The target is a CheY-like receiver domain from Pseudomonadota: MKILITEDEPIVADELEAIVTDLGHQVVGIAGSSRRAFKLAETTGCDLAFVDVHLSDGMTGPAVARHLSEDAHATVIFTTSNPRHVPADFSSACGILVKPYSEHSVKSAVAFVVDCMETGRSLRPKPRTLELSPAYAARWKVS

The starting binder is a nanobody: EVQLVESGGGLVQAGGSLRLSCVASGISISDNRLAWYRQPPGNERDWVATIFGSDTSYADSVKGRFTVSRDNAKNTLYLQMNSLEPEDTATYYCWDARNAIWGQGTLVTVSS

Predicted starting complex, target first:
């Protein structure tokens, strides 16, 4: 999977990059602001994105997630300590990982989401640490 | 066994009020993102309201008329519906995003 990371905390972004690279995915970019995320999405493309709600240019993560989901057709996971600011429709994202999270929680969520993206359905239990949108629960037939 | 069970639906006159309940069993709903959706006859499910912690949000069509709340001690989500309109007629469902489960629904019919 080609993965975009939208996160303005460098240590957190580096940890996410290491985790998904260890799983065999390619990080196509790291953006700390909405403006950079939009530019990277247009120039590189991505299959999956991590998006924090608060970025260096404000609470712009929901707008980034909506653009990546609806316009770029990527699957988006929010990774945030501010889950209460995710809109009710998840900005068309598939789910939320609430900070702080463990390496295991990230690996489990990515494995679940990638299986669903590749097969169109849930082949493993949803990790409890991943909140899932009802639209994606229906799309992936999560029971 | 994990489930959500809605109740409190029924027939009500326009301008009236109803209070819906969604009781969770097999899970704790404390700190979970919980939502009410509604499915009008012949239509898709529409979002109504969400509660997460003390934060609430509402669809424009219900703002000022509906109030979502939670009682963690009773493991129950509520929807207080006031000034009901015929357009509010729908089956109402609760949703728990952490557990990715729906309730079975409770029917609300608003007559003019």
């Amino acid at each position: 999977m080609k993965i975009l990371i939208t996160e303005d905390e460098p240590i957190v972004a580096d940890e996410l990059e290491a985790i998904v690279t260890d799983l065999g995915h390619q990080v196509v970019g790291i953006a700390g602001s909405s403006r950079r995320a939009f530019k990277l999405a247009e120039t590189t493309g991505c299959d999956l994105a991590f998006v924090d709600v608060h970025l260096s240019d404000g609470m712009t993560g929901p707008a980034v997630a909506r653009h990546l989901s609806e316009d770029a057709h990527a699957t988006v996971i929010f990774t945030t300590s501010n889950p209460r600011h995710v809109p009710a429709d998840f900005s068309s994202a598939c789910g939320i990982l609430v900070k702080p999270y463990s390496e295991h929680s990230v690996k489990s969520a990515v494995a679940f989401v990638v299986d669903c993206m590749e097969t169109g359905r849930s082949l493993r239990p949803k990790p409890r640490t991943l909140e899932l949108s009802p639209a994606y629960a229906a799309r992936w037939k999560v029971s | 066994e994990v489930q959500l069970v809605e109740s409190g639906g029924g027939l009500v006159q326009a301008g009236g009020s109803l209070r819906l309940s969604c009781v969770a069993s097999g899970i704790s709903i404390s700190d979970n993102r919980l939502a009410w959706y509604r499915q009008p006859p012949g239509n898709e499910r529409d979002w109504v309201a969400t509660i997460f912690g003390s934060d609430t949000s509402y669809a424009d069509s219900v703002k000022g008329r509906f109030t979502v709340s939670r009682d963690n001690a009773k493991n129950t989500l509520y929807l207080q519906m006031n000034s009901l309109e015929p357009e509010d007629t729908a089956t109402y469902y609760c949703w728990d995003a952490r557990n990715a489960i729906w309730g079975q629904g409770t029917l609300v019919t608003v007559s003019s």

Numbering runs sequentially along each chain, not by an antibody scheme. The site spans target residues Pro83 to Phe90 and a second stretch around Glu131 and Pro134, mixing loops with helices. All structures and binding verdicts here come from calculation, not experiment. Each design makes substitutions in the reference, the best binder so far.

What does p.Asp55Ser do in CDR2, where the aspartate forms a salt bridge with target Arg84? Predicted affinity is about unchanged, so the reference stays. Serine only grazes Arg84, suggesting that this charge pair contributes little.

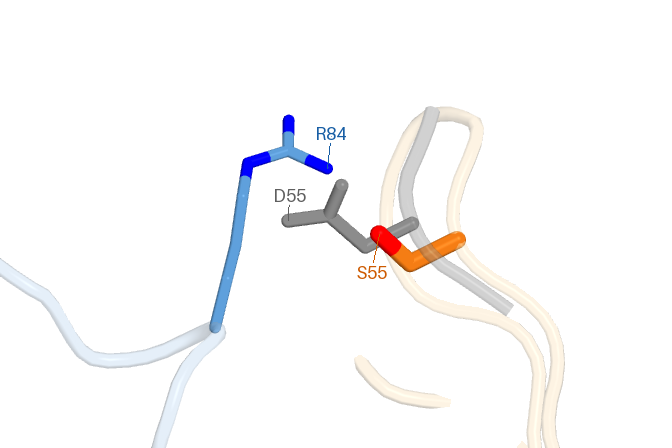
p.Asp55Ser beside target Arg84, with the old side chain gray, the new one orange and target residues blue. Only one of the repeated predictions is pictured each time, with dashes for its possible hydrogen bonds; the text goes by what most predictions agree on, which may be fewer bonds.

In CDR1, Arg33 hydrogen-bonds to the backbone of target Pro83, lies against Phe90 and pairs with Glu131. How does p.Arg33Phe fare? The calculation strongly disfavors it and finds no reliable binding arrangement. Phenylalanine offers neither charge nor side-chain hydrogen bonds, which probably matters here.

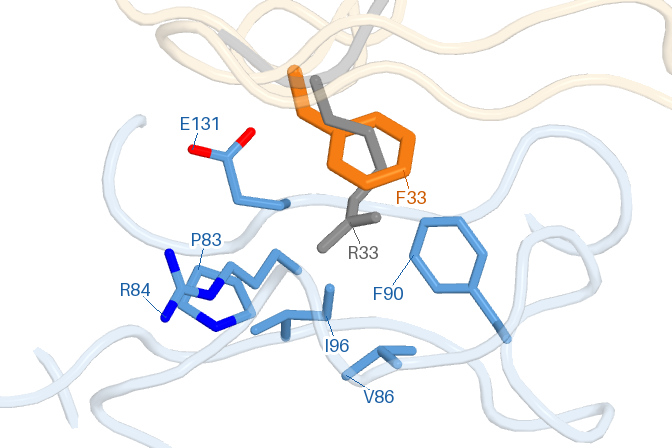
p.Arg33Phe with target Pro83, Phe90 and Glu131.

What follows from p.Ala97Leu in CDR3, where alanine makes a backbone-to-backbone hydrogen bond with target Leu132? Predicted affinity is far lower. The model cannot place this binder with confidence, perhaps because leucine reaches too far for the available space.

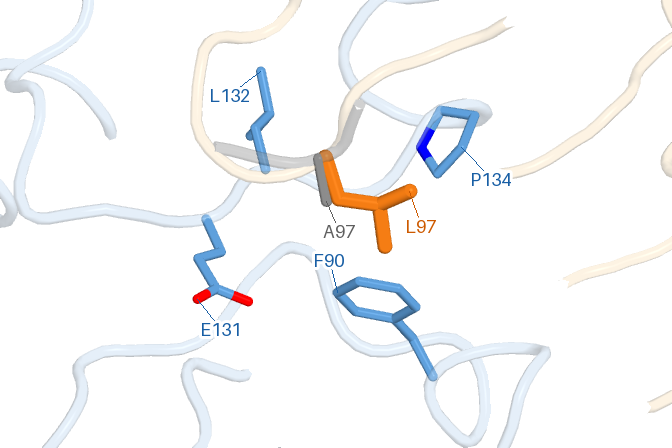
p.Ala97Leu with target Glu131, Leu132 and Pro134.

How does p.Arg33Lys affect the residue linking target Pro83, Phe90 and Glu131? By the model, this design is far less likely to bind, and its placement is uncertain. Lysine keeps the charge, so arginine's flat guanidinium group, with its several hydrogen-bond donors, seems to be what counts.

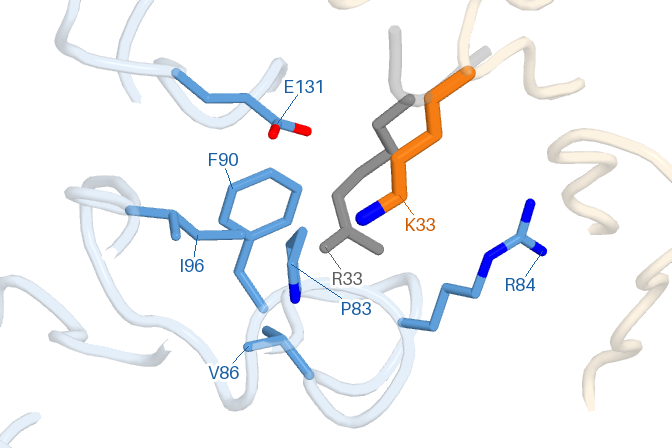
p.Arg33Lys with target Pro83, Phe90 and Glu131.

Arg98 in CDR3 bonds through its backbone to target Lys126, hydrogen-bonds to the backbone of Arg128 and forms a salt bridge with Glu131. What does p.Arg98Tyr do? Predicted affinity is lower, and no dependable complex emerges. Losing the positive partner for Glu131 is a plausible cause.

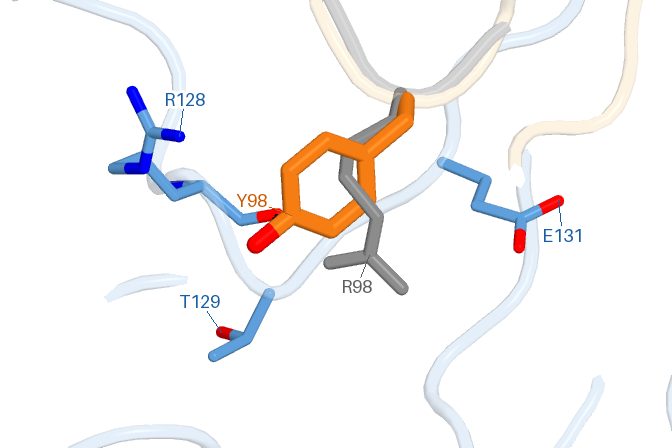
p.Arg98Tyr with target Arg128, Thr129 and Glu131.

And p.Arg98Phe, replacing the same partner of target Lys126, Arg128 and Glu131? It is strongly disfavored by the calculation, again without a settled complex. Phenylalanine lacks even tyrosine's hydroxyl, so it may suit these polar surroundings still less.

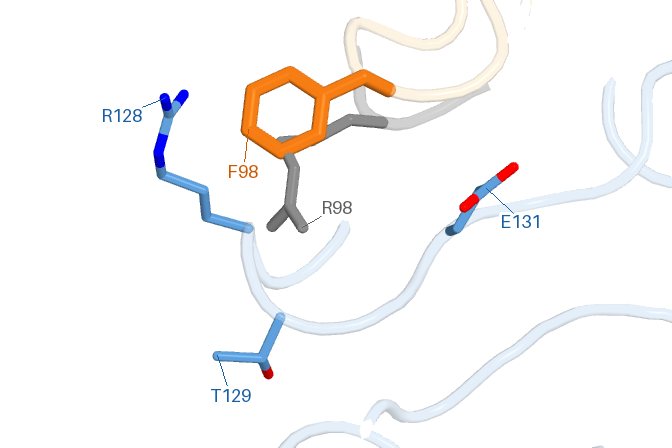
p.Arg98Phe with target Arg128, Thr129 and Glu131.

Asn99 in CDR3 hydrogen-bonds to target Arg128. What comes of p.Asn99Asp? Predicted affinity hardly moves, and the starting binder remains the reference. Aspartate forms a salt bridge with Arg128, which binder Arg98 now also touches. The cost of stripping water from the charges may cancel the gain.

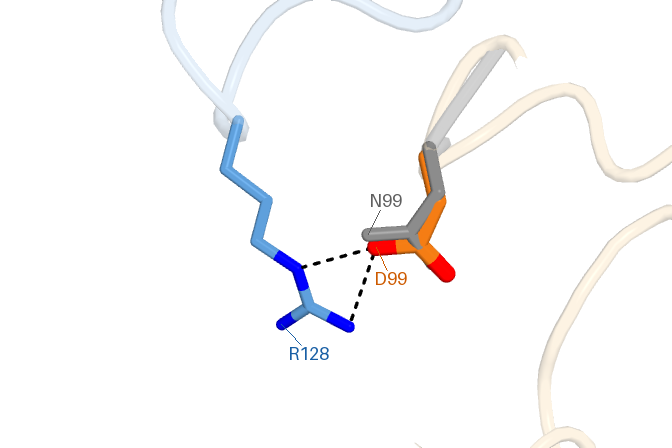
p.Asn99Asp beside target Arg128.

How does p.Ala97Val fare, at the alanine whose backbone bonds to target Leu132? The calculation favors it, making it the reference. Valine rests against target Pro134 in place of that bond, and the binder shifts. Binder Arg33 gains hydrogen bonds to the backbones of target Val86 and Pro87 but loses its Glu131 salt bridge; binder Trp47 and Phe52 leave target Ala88 and Pro83, respectively. Compact valine probably fills a space too short for leucine.

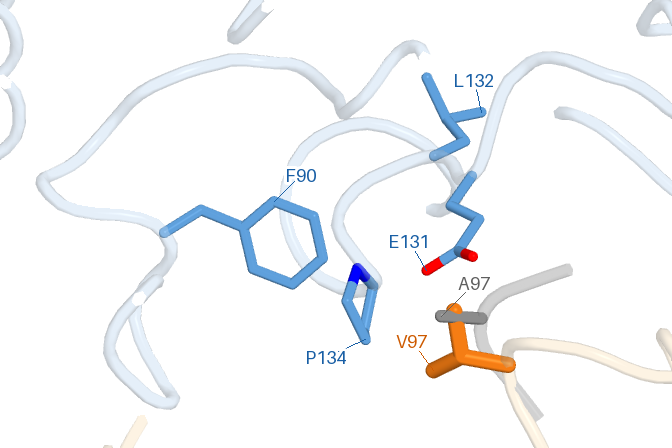
p.Ala97Val with target Glu131, Leu132 and Pro134.

In this reference, Ser57 of CDR2 touches target Asp89. What does p.Ser57Arg bring? Predicted affinity is far lower, with no trustworthy placement. Although the opposite charge is nearby, there may be no room for such a long side chain.

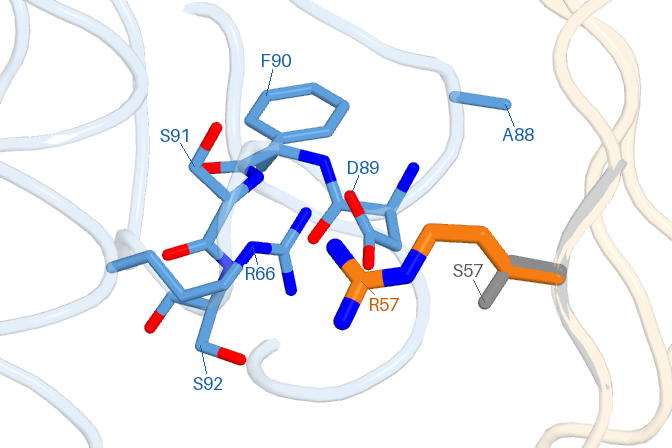
p.Ser57Arg laid onto the reference's pose, with target Ala88, Asp89 and Phe90.

What about p.Ser57Ala, at the same contact with target Asp89? By the model, binding is about as likely as before, so the reference stands. Alanine touches target Ala88 and Asp89, while binder Phe52 loses Ala88. The serine hydroxyl appears dispensable.

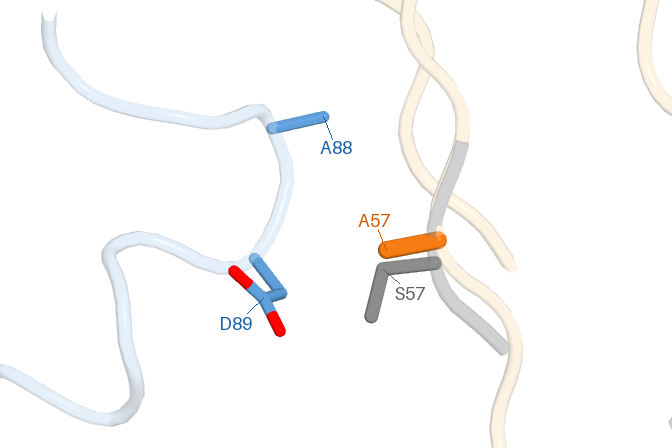
p.Ser57Ala with target Ala88 and Asp89.

In CDR2, Phe52 lies against target Arg84 and Ala88, while Asp55 now touches Ala88 and hydrogen-bonds to its backbone. How do p.Phe52Tyr and p.Asp55His fare together? The calculation strongly disfavors the pair and yields no convincing complex. Both side chains grow, so crowding is possible, but neither can be blamed individually.

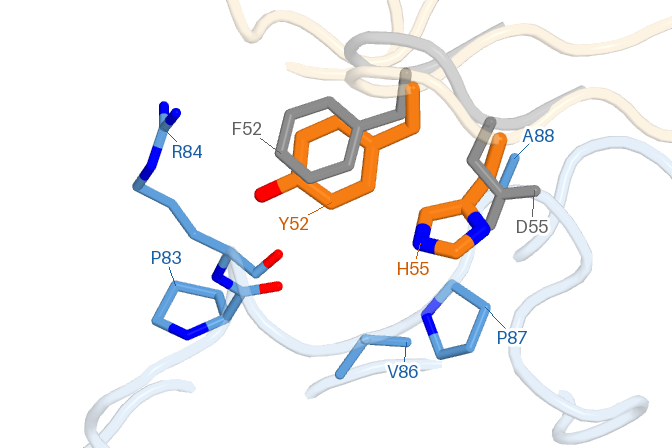
p.Phe52Tyr and p.Asp55His laid onto the reference's pose, with target Arg84, Pro87 and Ala88.

What happens with p.Arg33Lys plus p.Asp55Leu, when the arginine bonds to the backbones of target Pro83, Val86 and Pro87, and the aspartate to that of Ala88? Predicted affinity is far lower, and the binder's position is unresolved. The earlier result suggests lysine could suffice to explain this, leaving leucine's effect unknown.

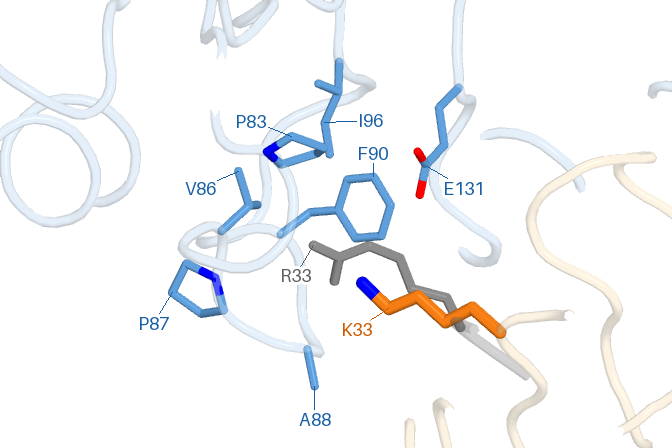
p.Arg33Lys with target Pro83, Val86, Pro87 and Ala88.

How does p.Phe52Val alter the contact with target Arg84 and Ala88? This design is far less likely to bind, by the model, and has no reliable placement. Valine is hydrophobic but may be too short to reach these residues.

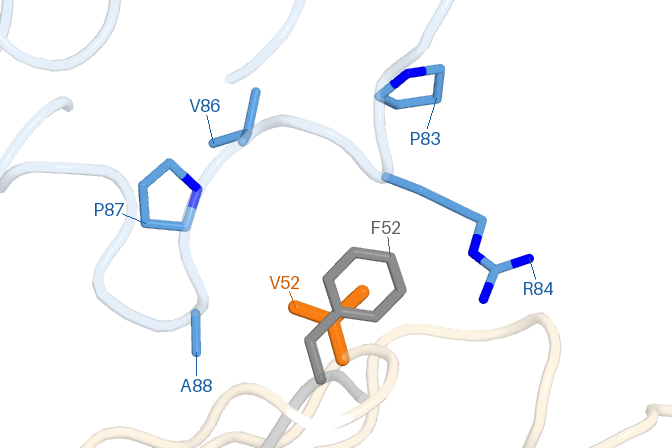
p.Phe52Val with target Arg84 and Ala88.

What if p.Phe52Asn replaces that ring beside target Arg84 and Ala88? The calculation strongly disfavors it, leaving the complex undefined. A polar amide is probably a poor match for alanine's methyl group and arginine's hydrocarbon stem.

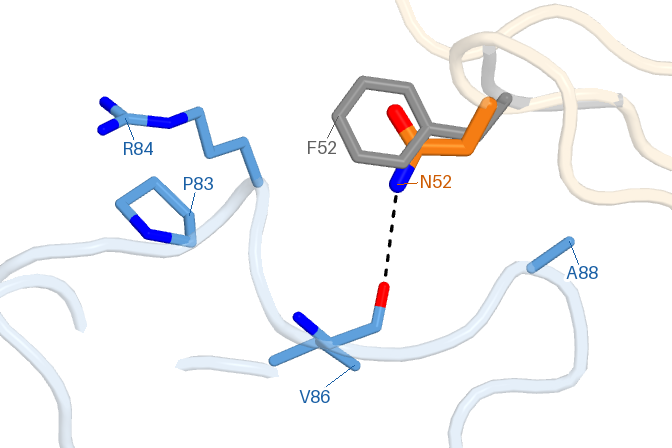
p.Phe52Asn with target Arg84 and Ala88.

And p.Phe52Leu, at the same contact with target Arg84 and Ala88? Predicted affinity is higher, and this design becomes the reference. Leucine keeps both contacts, while binder Arg33 trades side-on contact with target Val86 for a hydrogen bond to the Ala88 backbone. Leucine seems to supply enough nonpolar reach with less bulk than the ring.

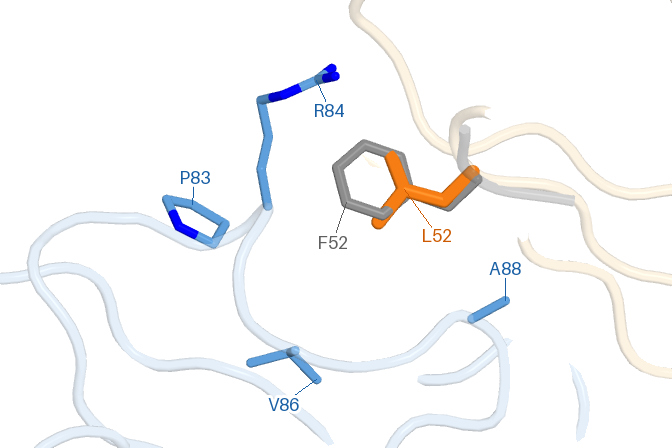
p.Phe52Leu with target Arg84 and Ala88.

Ser57 still touches target Asp89, while Trp95 in CDR3 now has no consistent target contact. What do p.Ser57Ala and p.Trp95Gln do together? The calculation favors the pair, and both are carried forward. Alanine meets target Ala88 and Asp89; glutamine makes no lasting contact. Binder Arg33 regains target Glu131 but loses its Ala88 bond, binder Asp31 reaches target Arg84, and binder Tyr37 leaves target Ala138. Alanine alone was neutral in an earlier reference, but glutamine is never tested alone, so the credit remains unassigned.

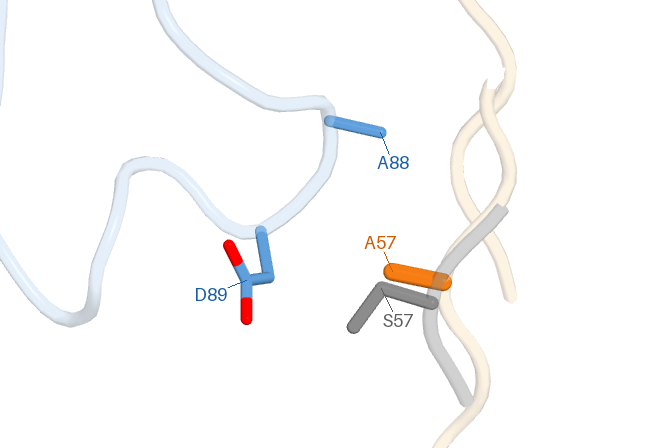
p.Ser57Ala with target Ala88 and Asp89.

Asp55 touches target Ala88 and hydrogen-bonds to its backbone. What is the effect of p.Asp55Asn? By the model, this design is more likely to bind, and it becomes the reference. Asparagine keeps both interactions; binder Thr50 gains contact with Ala88, while binder Asp31 loses a backbone bond and close contact with target Arg84. Removing a negative charge near target Asp89 may help in this shifted arrangement.

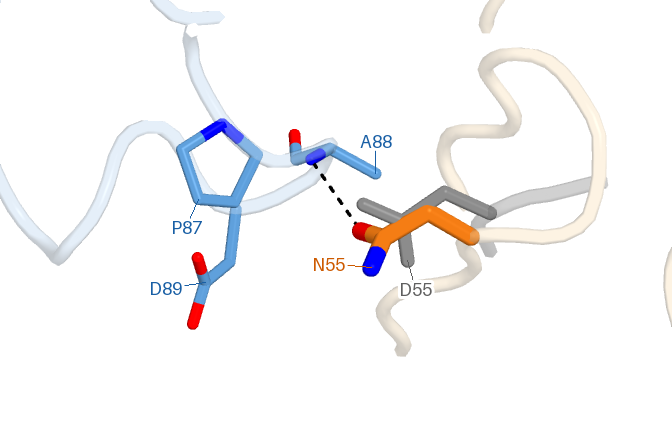
p.Asp55Asn with target Pro87, Ala88 and Asp89.

Leu52 rests against target Arg84, and Arg98 touches Glu131 and forms a salt bridge with it. How do p.Leu52Phe and p.Arg98Leu fare together? Predicted affinity is far lower, so neither is kept. Phenylalanine still touches Arg84. Leucine touches Glu131 and bonds through its backbone to target Lys126, and binder Tyr37 and Thr50 gain contacts with target Pro134. The lost salt bridge may outweigh these gains, though restoring the ring could also contribute.

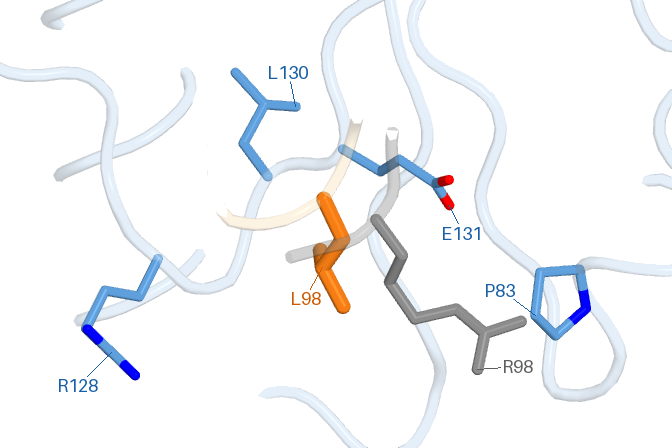
p.Arg98Leu with target Arg128, Leu130 and Glu131.

The best design carries p.Phe52Leu, p.Asp55Asn, p.Ser57Ala, p.Trp95Gln and p.Ala97Val. Its predicted affinity is far higher than the starting binder's, and its interface is modelled with confidence: EVQLVESGGGLVQAGGSLRLSCVASGISISDNRLAWYRQPPGNERDWVATILGSNTAYADSVKGRFTVSRDNAKNTLYLQMNSLEPEDTATYYCQDVRNAIWGQGTLVTVSS

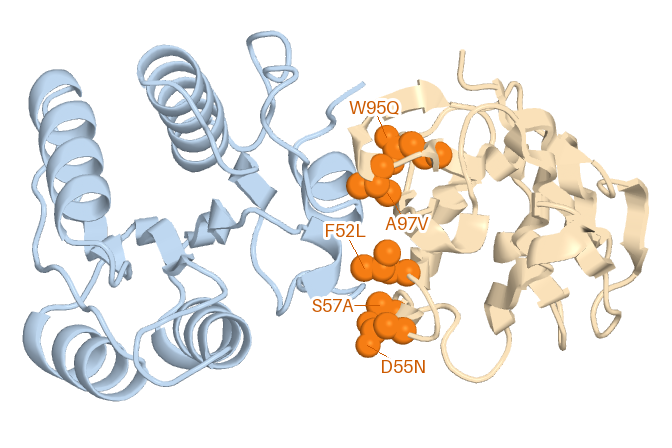
The final complex, with the target pale blue, the binder pale orange and side chains that differ from the start as orange spheres.

For this target, the predictions favor two binder arginines. Arg33 bonds to the backbones of target Pro83, Val86 and Pro87, lies against Phe90 and pairs with Glu131; charge alone, as in lysine, appears insufficient. Arg98 also pairs with Glu131, and every design replacing it is disfavored.

Around them, the model prefers closely fitted side chains. At binder position 97, valine suits target Pro134, which binder Ala35, Tyr37 and Trp47 also meet. Position 52 favors leucine against target Arg84, position 55 a neutral amide bonding to the Ala88 backbone, and position 57 something small beside Asp89. Gln95 is supported only in combination with Ala57.

The calculations argue against leucine at binder position 97, valine or asparagine at 52, arginine at 57, and aromatic rings at 33 or 98. Salt bridges are no automatic gain either: removing one at position 55 and adding one at 99 each leave predicted affinity about the same.